The target is a DhaL domain-containing protein from a Chloroflexota bacterium.

Target sequence: MDASMTERSPFKELDGNDLKRIFGAGTVWLERNAPFINSLNVFPVPDGDTGTNMLLTMQTAMRQANANHSPNAGEISAAISHGALLGARGNSGVILSQILRGMARGMDKREKIDATLFAEAGQARKN

Starting minibinder sequence: MTEEEYNKIMKELEEIISKADAKDKEEARVIIRIFFEGIKEVSDDTPKQIEITIAFMKQIIEGFLEEKKEEEEKQ

Predicted structure:
């Protein structure tokens, strides 16, 4: 992925394998930190399993993504979204799954996405 | 990515988080961190990529806060 051609290409393009790396690394971080996150004071009621719920949500998302061998960004984002919806746990997991669903809708059927489209995809659920 | 660049990114994101209700700040920080750790795998340290990363993370935070507002309005 280190094909950053900023001077020749105004936009860096990401494919489905890049998405797997992005969300996979985030899931690894969450796995390492879930106990700490569970200890945080999260209002309105301290939820002693926030980190665990987010982790389970992302683990199911990554299982779906990794089972899909397509390099197509739209297909992998859809697999991530589908897995997150299937595995969503608690309010924190549901909200995370909603964010991922919006991103997948913004990437629909795209073979590759650039960073600007990635940001806009995160906003697609809004309007 | 240098420690200084990482701290600069996180400082700007914390400014947005500070606008959230107290009850949502820690959850927002966790969500941001998940995406940040992922983006580090594909991003280089050029100023342009860092700017794009910040813009993307701002969109994620705003979406999170809007989901929280919608949940509160249903109650």
């Amino acid at each position: 992925m280190d094909a950053s051609m900023t001077e020749r290409s105004p936009f860096k393009e990401l494919d489905g394998n890049d998405l797997k790396r992005i969300f996979g690394a985030g899931t690894v971080w969450l796995e390492r930190n879930a106990p700490f996150i569970n200890s945080l004071n999260v209002f309105p009621v301290p939820d002693g399993d926030t980190g665990t719920n987010m982790l389970l949500t992302m683990q199911t998302a990554m299982r779906q993504a990794n089972a899909n061998h397509s390099p197509n960004a739209g297909e992998i984002s859809a697999a991530i979204s589908h897995g997150a919806l299937l595995g969503a746990r608690g309010n924190s997991g549901v909200i995370l799954s909603q964010i991922l669903r919006g991103m997948a809708r913004g990437m629909d059927k795209r073979e590759k996405i650039d960073a600007t489209l990635f940001a806009e995809a995160g906003q697609a659920r809004k309007n | 990515m240098t420690e200084e660049e990482y701290n600069k990114i996180m400082k700007e994101l914390e400014e947005i988080i500070s606008k959230a209700d107290a009850k949502d700040k820690e959850e927002a920080r966790v969500i941001i961190r998940i995406f940040f750790e992922g983006i580090k795998e594909v991003s280089d340290d050029t100023p342009k990529q860092i700017e794009i990363t910040i813009a993307f993370m701002k969109q994620i935070i705003e979406g999170f806060l809007e989901e929280k507002k919608e949940e509160e309005e249903k109650q």

Every structure and effect described here comes from a computed prediction of the interface, not from a measurement.

Trial 1, I39L/D44R, gives a poorer predicted binder than the starting sequence, which remains the working design. Binder I39 only grazes target I22, and D44, in a binder loop, has no consistent partner. The variant cannot be placed reliably on the target, and these sparse contacts do not explain the loss.

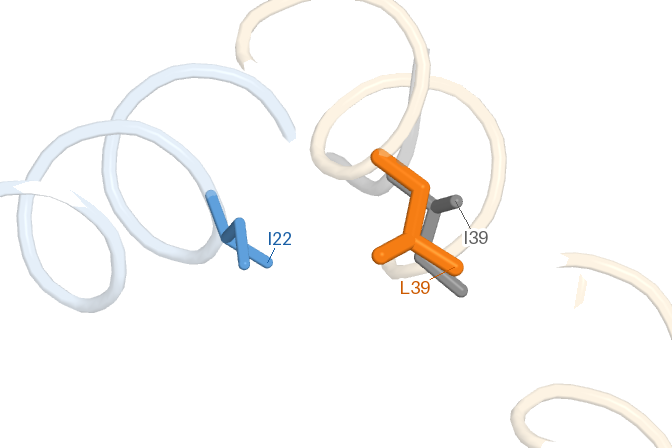
I39L beside target I22, with the old side chain in gray, the new one in orange and the target in blue. In every panel, a dashed line is a polar contact in that particular model; only those that persist from model to model count as bonds in the text.

In trial 2, S43E/F56V/G63L leaves predicted binding about the same and is not kept. In helix 3, V56 retains target F118 and A119 but loses M103, while L63 lies against target I99 and R125 in place of a backbone hydrogen bond to R125. Binder Q49 gains target F11, and E43 stays unengaged. The gains and losses may cancel.

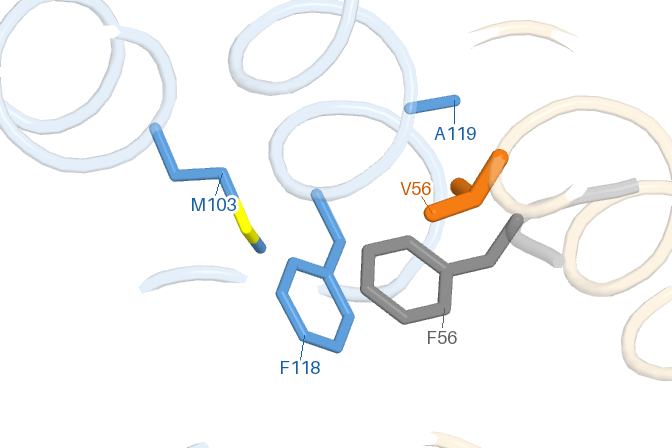
F56V with target M103, F118 and A119.

Trial 3, K23S/E67G, is expected to be a weaker binder and is dropped. Binder K23 only brushes the target's V42–P44 loop, but E67 rests against target I95, Q98 and R125, forming a salt bridge with the arginine. The variant's pose is uncertain, though losing the side chain at 67 seems the likelier cost.

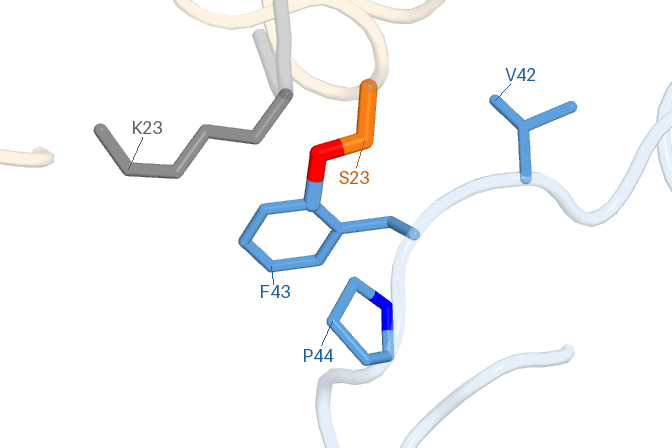
K23S beside target V42, F43 and P44.

With I31A/A55S, trial 4 yields a better predicted binder, which becomes the working design. A31, in helix 2, keeps target I99 but gives up M54, and position 55 has no stable contact before or after. The binder shifts: its D24 and E27 reach target I95, its F35 trades target M103 for I22, and its I52 and K68 leave target A115 and I95, respectively. A smaller residue at 31 may let the helix settle more comfortably, but neither substitution is tested alone.

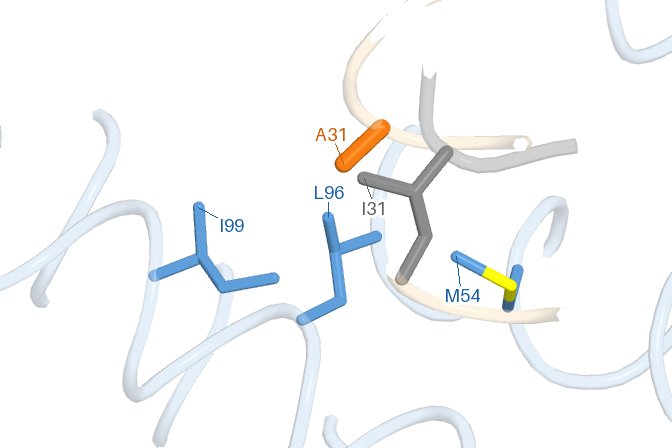
I31A among target M54, L96 and I99.

Trial 5 introduces F56E/F64V, a much poorer predicted binder that is discarded. In the working design, F56 lies on target M103 and M107, and F64 on target I95 and Q98. No dependable pose emerges for the variant. Putting a charge against two methionines while shrinking a second hydrophobic anchor probably undermines the packing of helix 3.

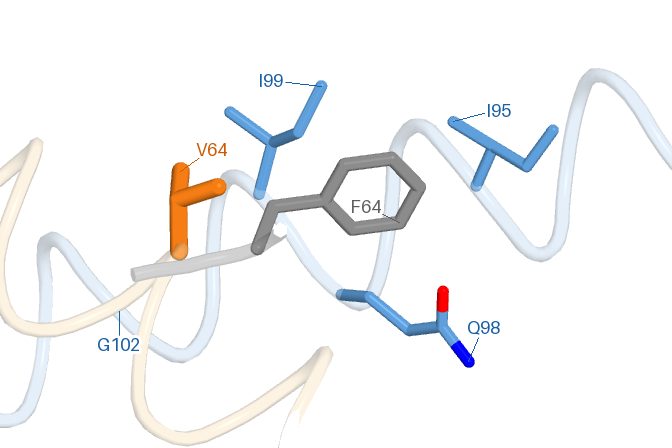
F64V, overlaid on the earlier pose, with target I95, Q98, I99 and G102.

F35A/G38Q, in trial 6, is expected to be a far weaker binder and is set aside. Binder F35 covers target I22 and F23, while G38 sits just off target R21, I22, A25 and G26. With no reliable variant structure, the causes are inferred: alanine may leave a hydrophobic gap, and glutamine may not fit where the helices pass closely.

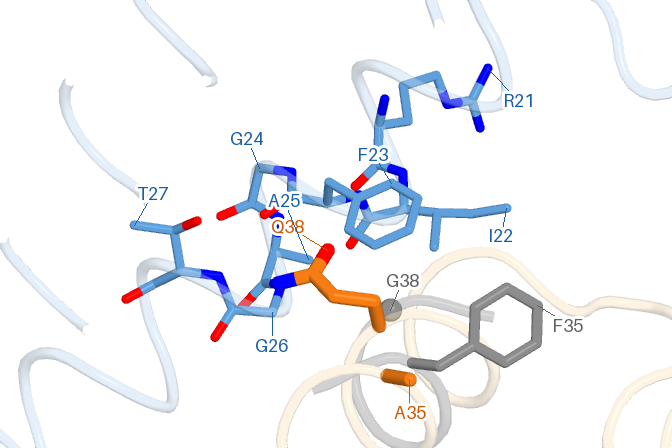
G38Q and F35A, overlaid on the earlier pose, along target R21 to T27.

Trial 7 combines K23L/E37Q/E67D into a much poorer predicted binder, so the working design stands. Before the change, binder E37 leans on target W29, while K23 and E67 merely skim target N91 and R105, respectively. The variant finds no convincing placement, and the old contacts do not single out a cause.

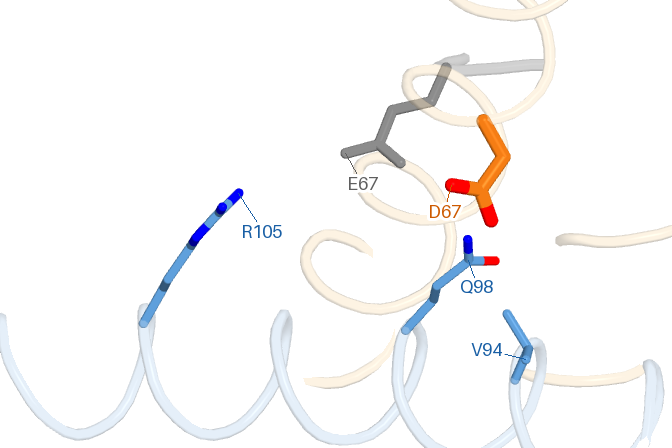
E67D, overlaid on the earlier pose, near target V94, Q98 and R105.

For trial 8, E27S/R33K, the expectation is a far weaker binder, and neither substitution is kept. Binder E27 hydrogen-bonds to target S92 and also touches M54 and I95, while binder R33 lies against target W29. The new pose is unresolved. Serine offers little packing surface, and lysine lacks the flat guanidinium group that suits a tryptophan ring, so either could contribute.

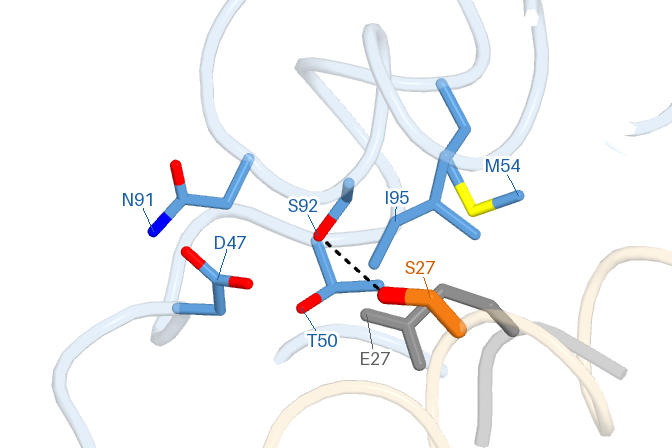
E27S with target residues including M54, S92 and I95.

Trial 9, V30I/K48E, produces a better predicted binder and is carried forward. I30 meets the same target residues as valine, I37 and M54, and its extra carbon may fill that hydrophobic patch more fully. E48 loses the lysine's contact with target F11. Elsewhere, binder E71 gains a hydrogen bond to target Q98, while D24 and E27 release target I95 and M54, respectively. The credit cannot be divided between the two substitutions.

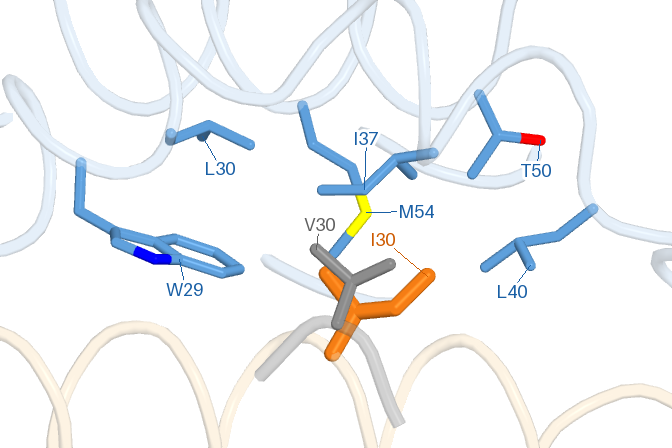
V30I with target residues including L30, I37 and M54.

In trial 10, I34V/V42L is expected to bind about as strongly as the working design and is not adopted. V34 preserves the contacts with target G26, W29 and L30, and L42 adds target F11 to R21 and I22. Binder F56 moves from target M103 and M107 to L14 and A115. Both substituted sites seem to tolerate modest changes in aliphatic size.

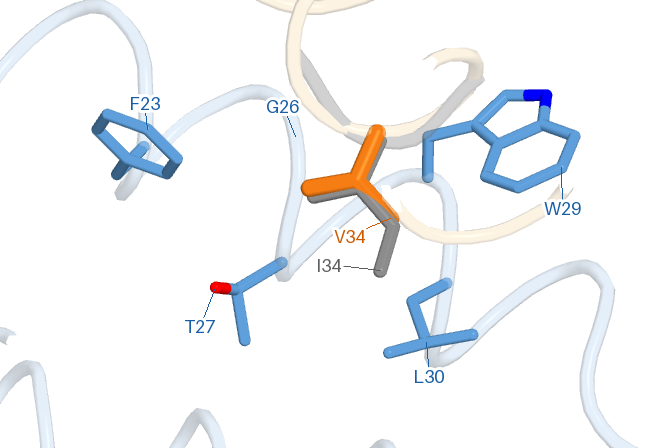
I34V facing target residues including G26, W29 and L30.

Trial 11 tests E67I alone, which is expected to be a stronger binder and joins the working design. By this stage binder E67 forms salt bridges with target R101 and R105. Isoleucine gives up that charge pairing but still touches both arginines and adds target Q98, while binder Q49 loses target F11. Packing against the carbon-rich stems of these polar side chains appears to be worth more than the salt bridges.

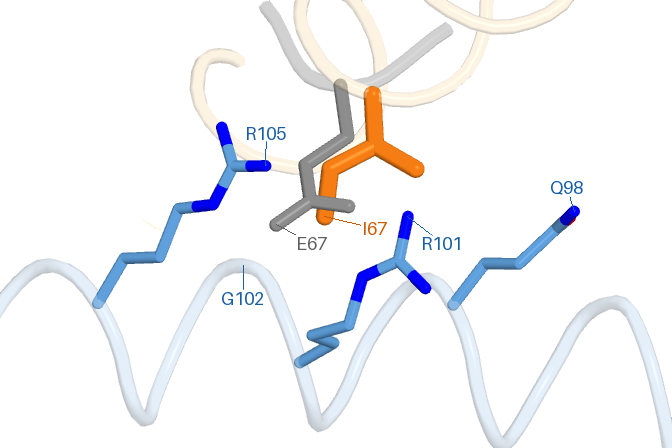
E67I against target Q98, R101, G102 and R105.

G38M/I52V makes trial 12 a far poorer predicted binder, and it is rejected. Binder G38 lightly touches target I22, A25 and G26, and I52 contacts target F118. The variant has no trustworthy pose. As with glutamine in trial 6, a long side chain at 38 may wedge the helices apart, although reduced packing at 52 could also matter.

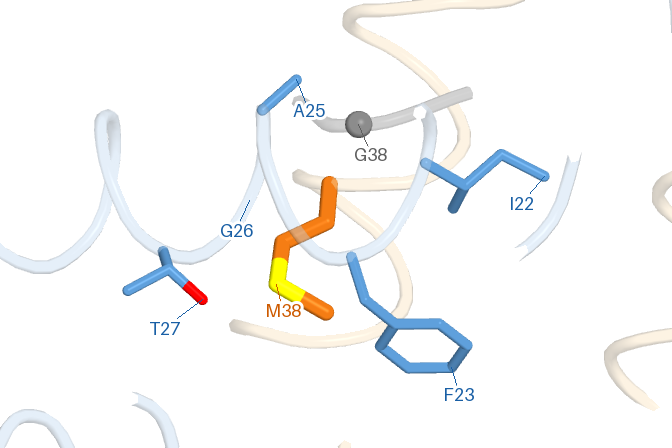
G38M opposite target I22, F23, A25, G26 and T27.

Trial 13, I30A/F35W/S43D, is expected to be a much weaker binder and goes no further. Binder I30 normally contacts target I37 and M54, F35 contacts target I22 and F23, and S43 has no regular partner. The variant's position on the target is unclear, but alanine may underfill one hydrophobic site while tryptophan overfills the other.

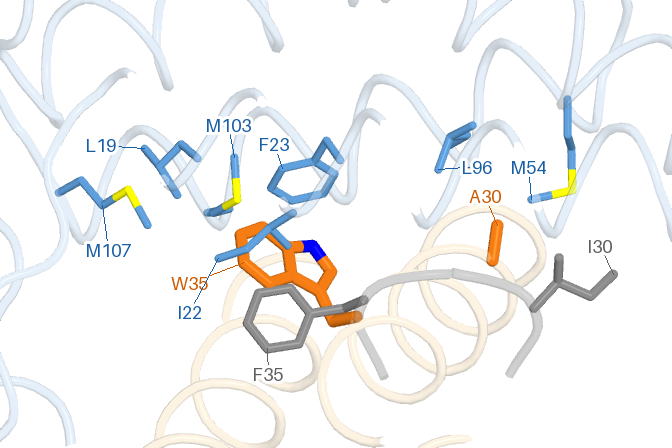
F35W and I30A, overlaid on the earlier pose, with target residues including I22, F23 and M54.

In trial 14, D24Q/R33I/F64Y gives a much poorer predicted binder and is dropped. All three original residues touch the target: D24 at I95, R33 at W29, and F64 at I95, Q98 and I99. No credible pose is found. Burying a tyrosine hydroxyl and removing the arginine from the tryptophan are both plausible costs.

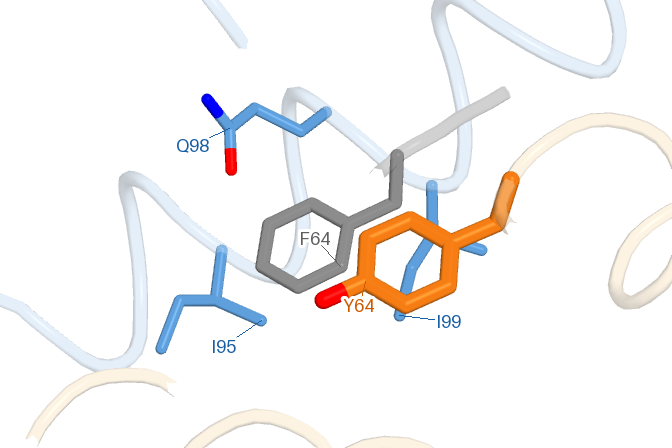
F64Y with target I95, Q98 and I99.

Trial 15 brings in E27T/F35M/I52L, a better predicted binder that becomes the working design. T27 loses the hydrogen bond to target S92 but stays against S92 and I95 and picks up M54. M35 keeps target F23 while releasing I22, and L52 adds target A115 to F118. Binder A22, Q59 and I60 also gain target F43, F118 and I99, respectively. Threonine's methyl group may supply packing that serine could not in trial 8, though the gain belongs to the substitutions as a set.

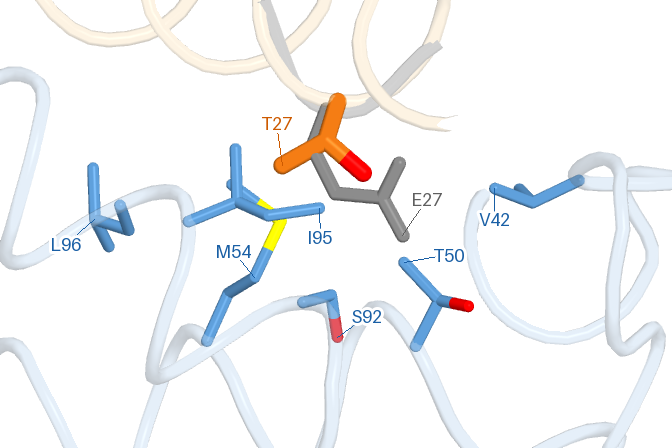
E27T with target residues including M54, S92 and I95.

K23E, in trial 16, is neither a better nor a poorer predicted binder, and lysine stays. Binder K23 rests on target F43 and P44, whereas glutamate only grazes those two and I95. Tolerance of a charge reversal suggests that this position matters little, and that the losses in trials 3 and 7 owe more to the accompanying substitutions.

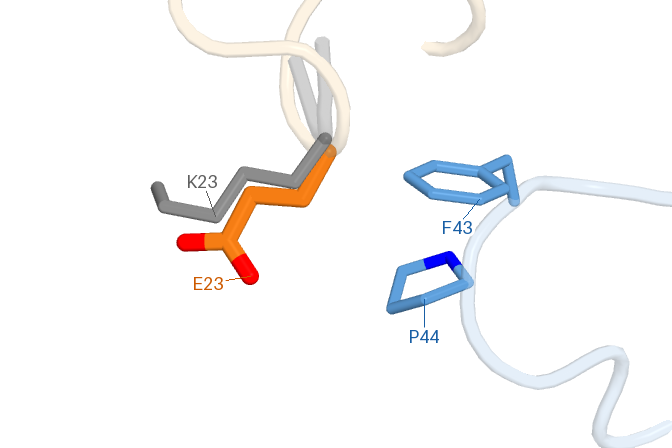
K23E beside target F43 and P44.

Trial 17, R33D/K68R, is expected to be a far weaker binder and is discarded. D33 still touches target W29, and R68 keeps the hydrogen bond to target Q98. However, the binder shifts, and its K23, D24 and E26 lose target P44, I95 and V42, respectively. Every replacement of R33 accompanies a large loss, which implicates the arginine even though it is never changed alone.

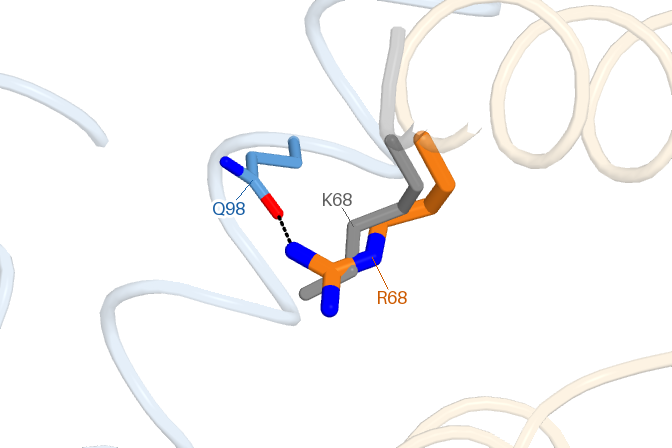
K68R beside target Q98.

With K68Q, trial 18 leaves expected binding essentially unchanged, and the substitution is not kept. Glutamine loses the lysine's hydrogen bond to target Q98 and finds no lasting partner. That bond may be dispensable, but the variant is modelled in a different pose, which limits the comparison.

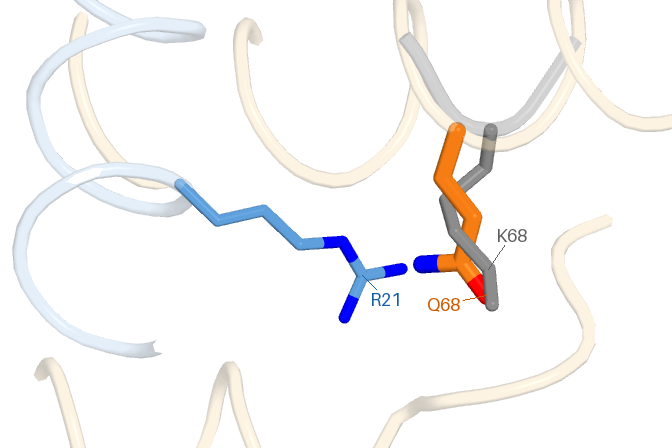
K68Q near target R21, with the old binder overlaid on the new pose.

Trial 19, S55Y/E66N, is a poorer predicted binder and is not adopted. In the working design, S55 touches target F118 and E66 skims target R105. The variant binds in another modelled arrangement, with Y55 on target I37, F43 and M54, and N66 on target W29. Tyrosine may be too bulky for the original site and favor the patch that helix 2 otherwise occupies.

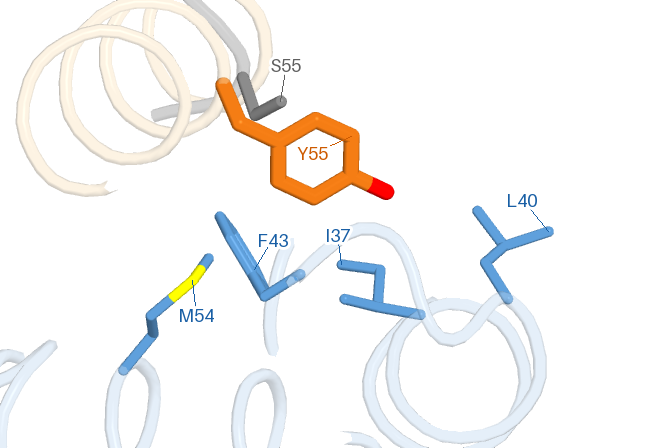
S55Y with target I37, L40, F43 and M54, with the old binder overlaid on the new pose.

The best design is that of trial 15, carrying E27T/V30I/I31A/F35M/K48E/I52L/A55S/E67I. It is a far better predicted binder than the start, and its interface is modelled with confidence.

Final sequence: MTEEEYNKIMKELEEIISKADAKDKETARIAIRIMFEGIKEVSDDTPEQIELTISFMKQIIEGFLEIKKEEEEKQ

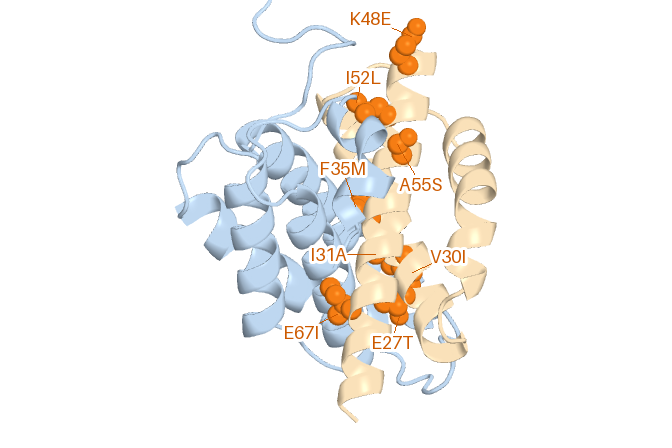
The final complex, with the target in pale blue, the binder in pale orange and side chains that differ from the start as orange spheres.

The predictions favor a binder whose helices 2 and 3 present a mostly hydrophobic face with carefully matched side-chain sizes. Because most substitutions come in groups, the preferences at single positions are largely inferred. On helix 2, they point to threonine at 27 against target M54, S92 and I95, isoleucine at 30 against target I37 and M54, and a small residue at 31 over target I99. They also favor arginine at 33 and a branched aliphatic residue at 34 beside target W29, methionine or phenylalanine at 35 on target F23, and glycine at 38.

On helix 3, the predictions favor leucine at 52 against target A115 and F118, a hydrophobic residue at 56 near target M103 and M107, and phenylalanine at 64 on target I95, Q98 and I99. The clearest single preference is isoleucine over glutamate at 67, against target R101 and R105. In the final model, binder E71 and E70 supply the salt bridges to those arginines.

Binder position 23 appears forgiving, as may 68. The changes to avoid, judging by the predicted losses, are a long side chain at 38, replacement of R33, serine at 27, alanine at 30, alanine or tryptophan at 35, tyrosine at 55, a negative charge at 56, valine or tyrosine at 64, and glycine or aspartate at 67.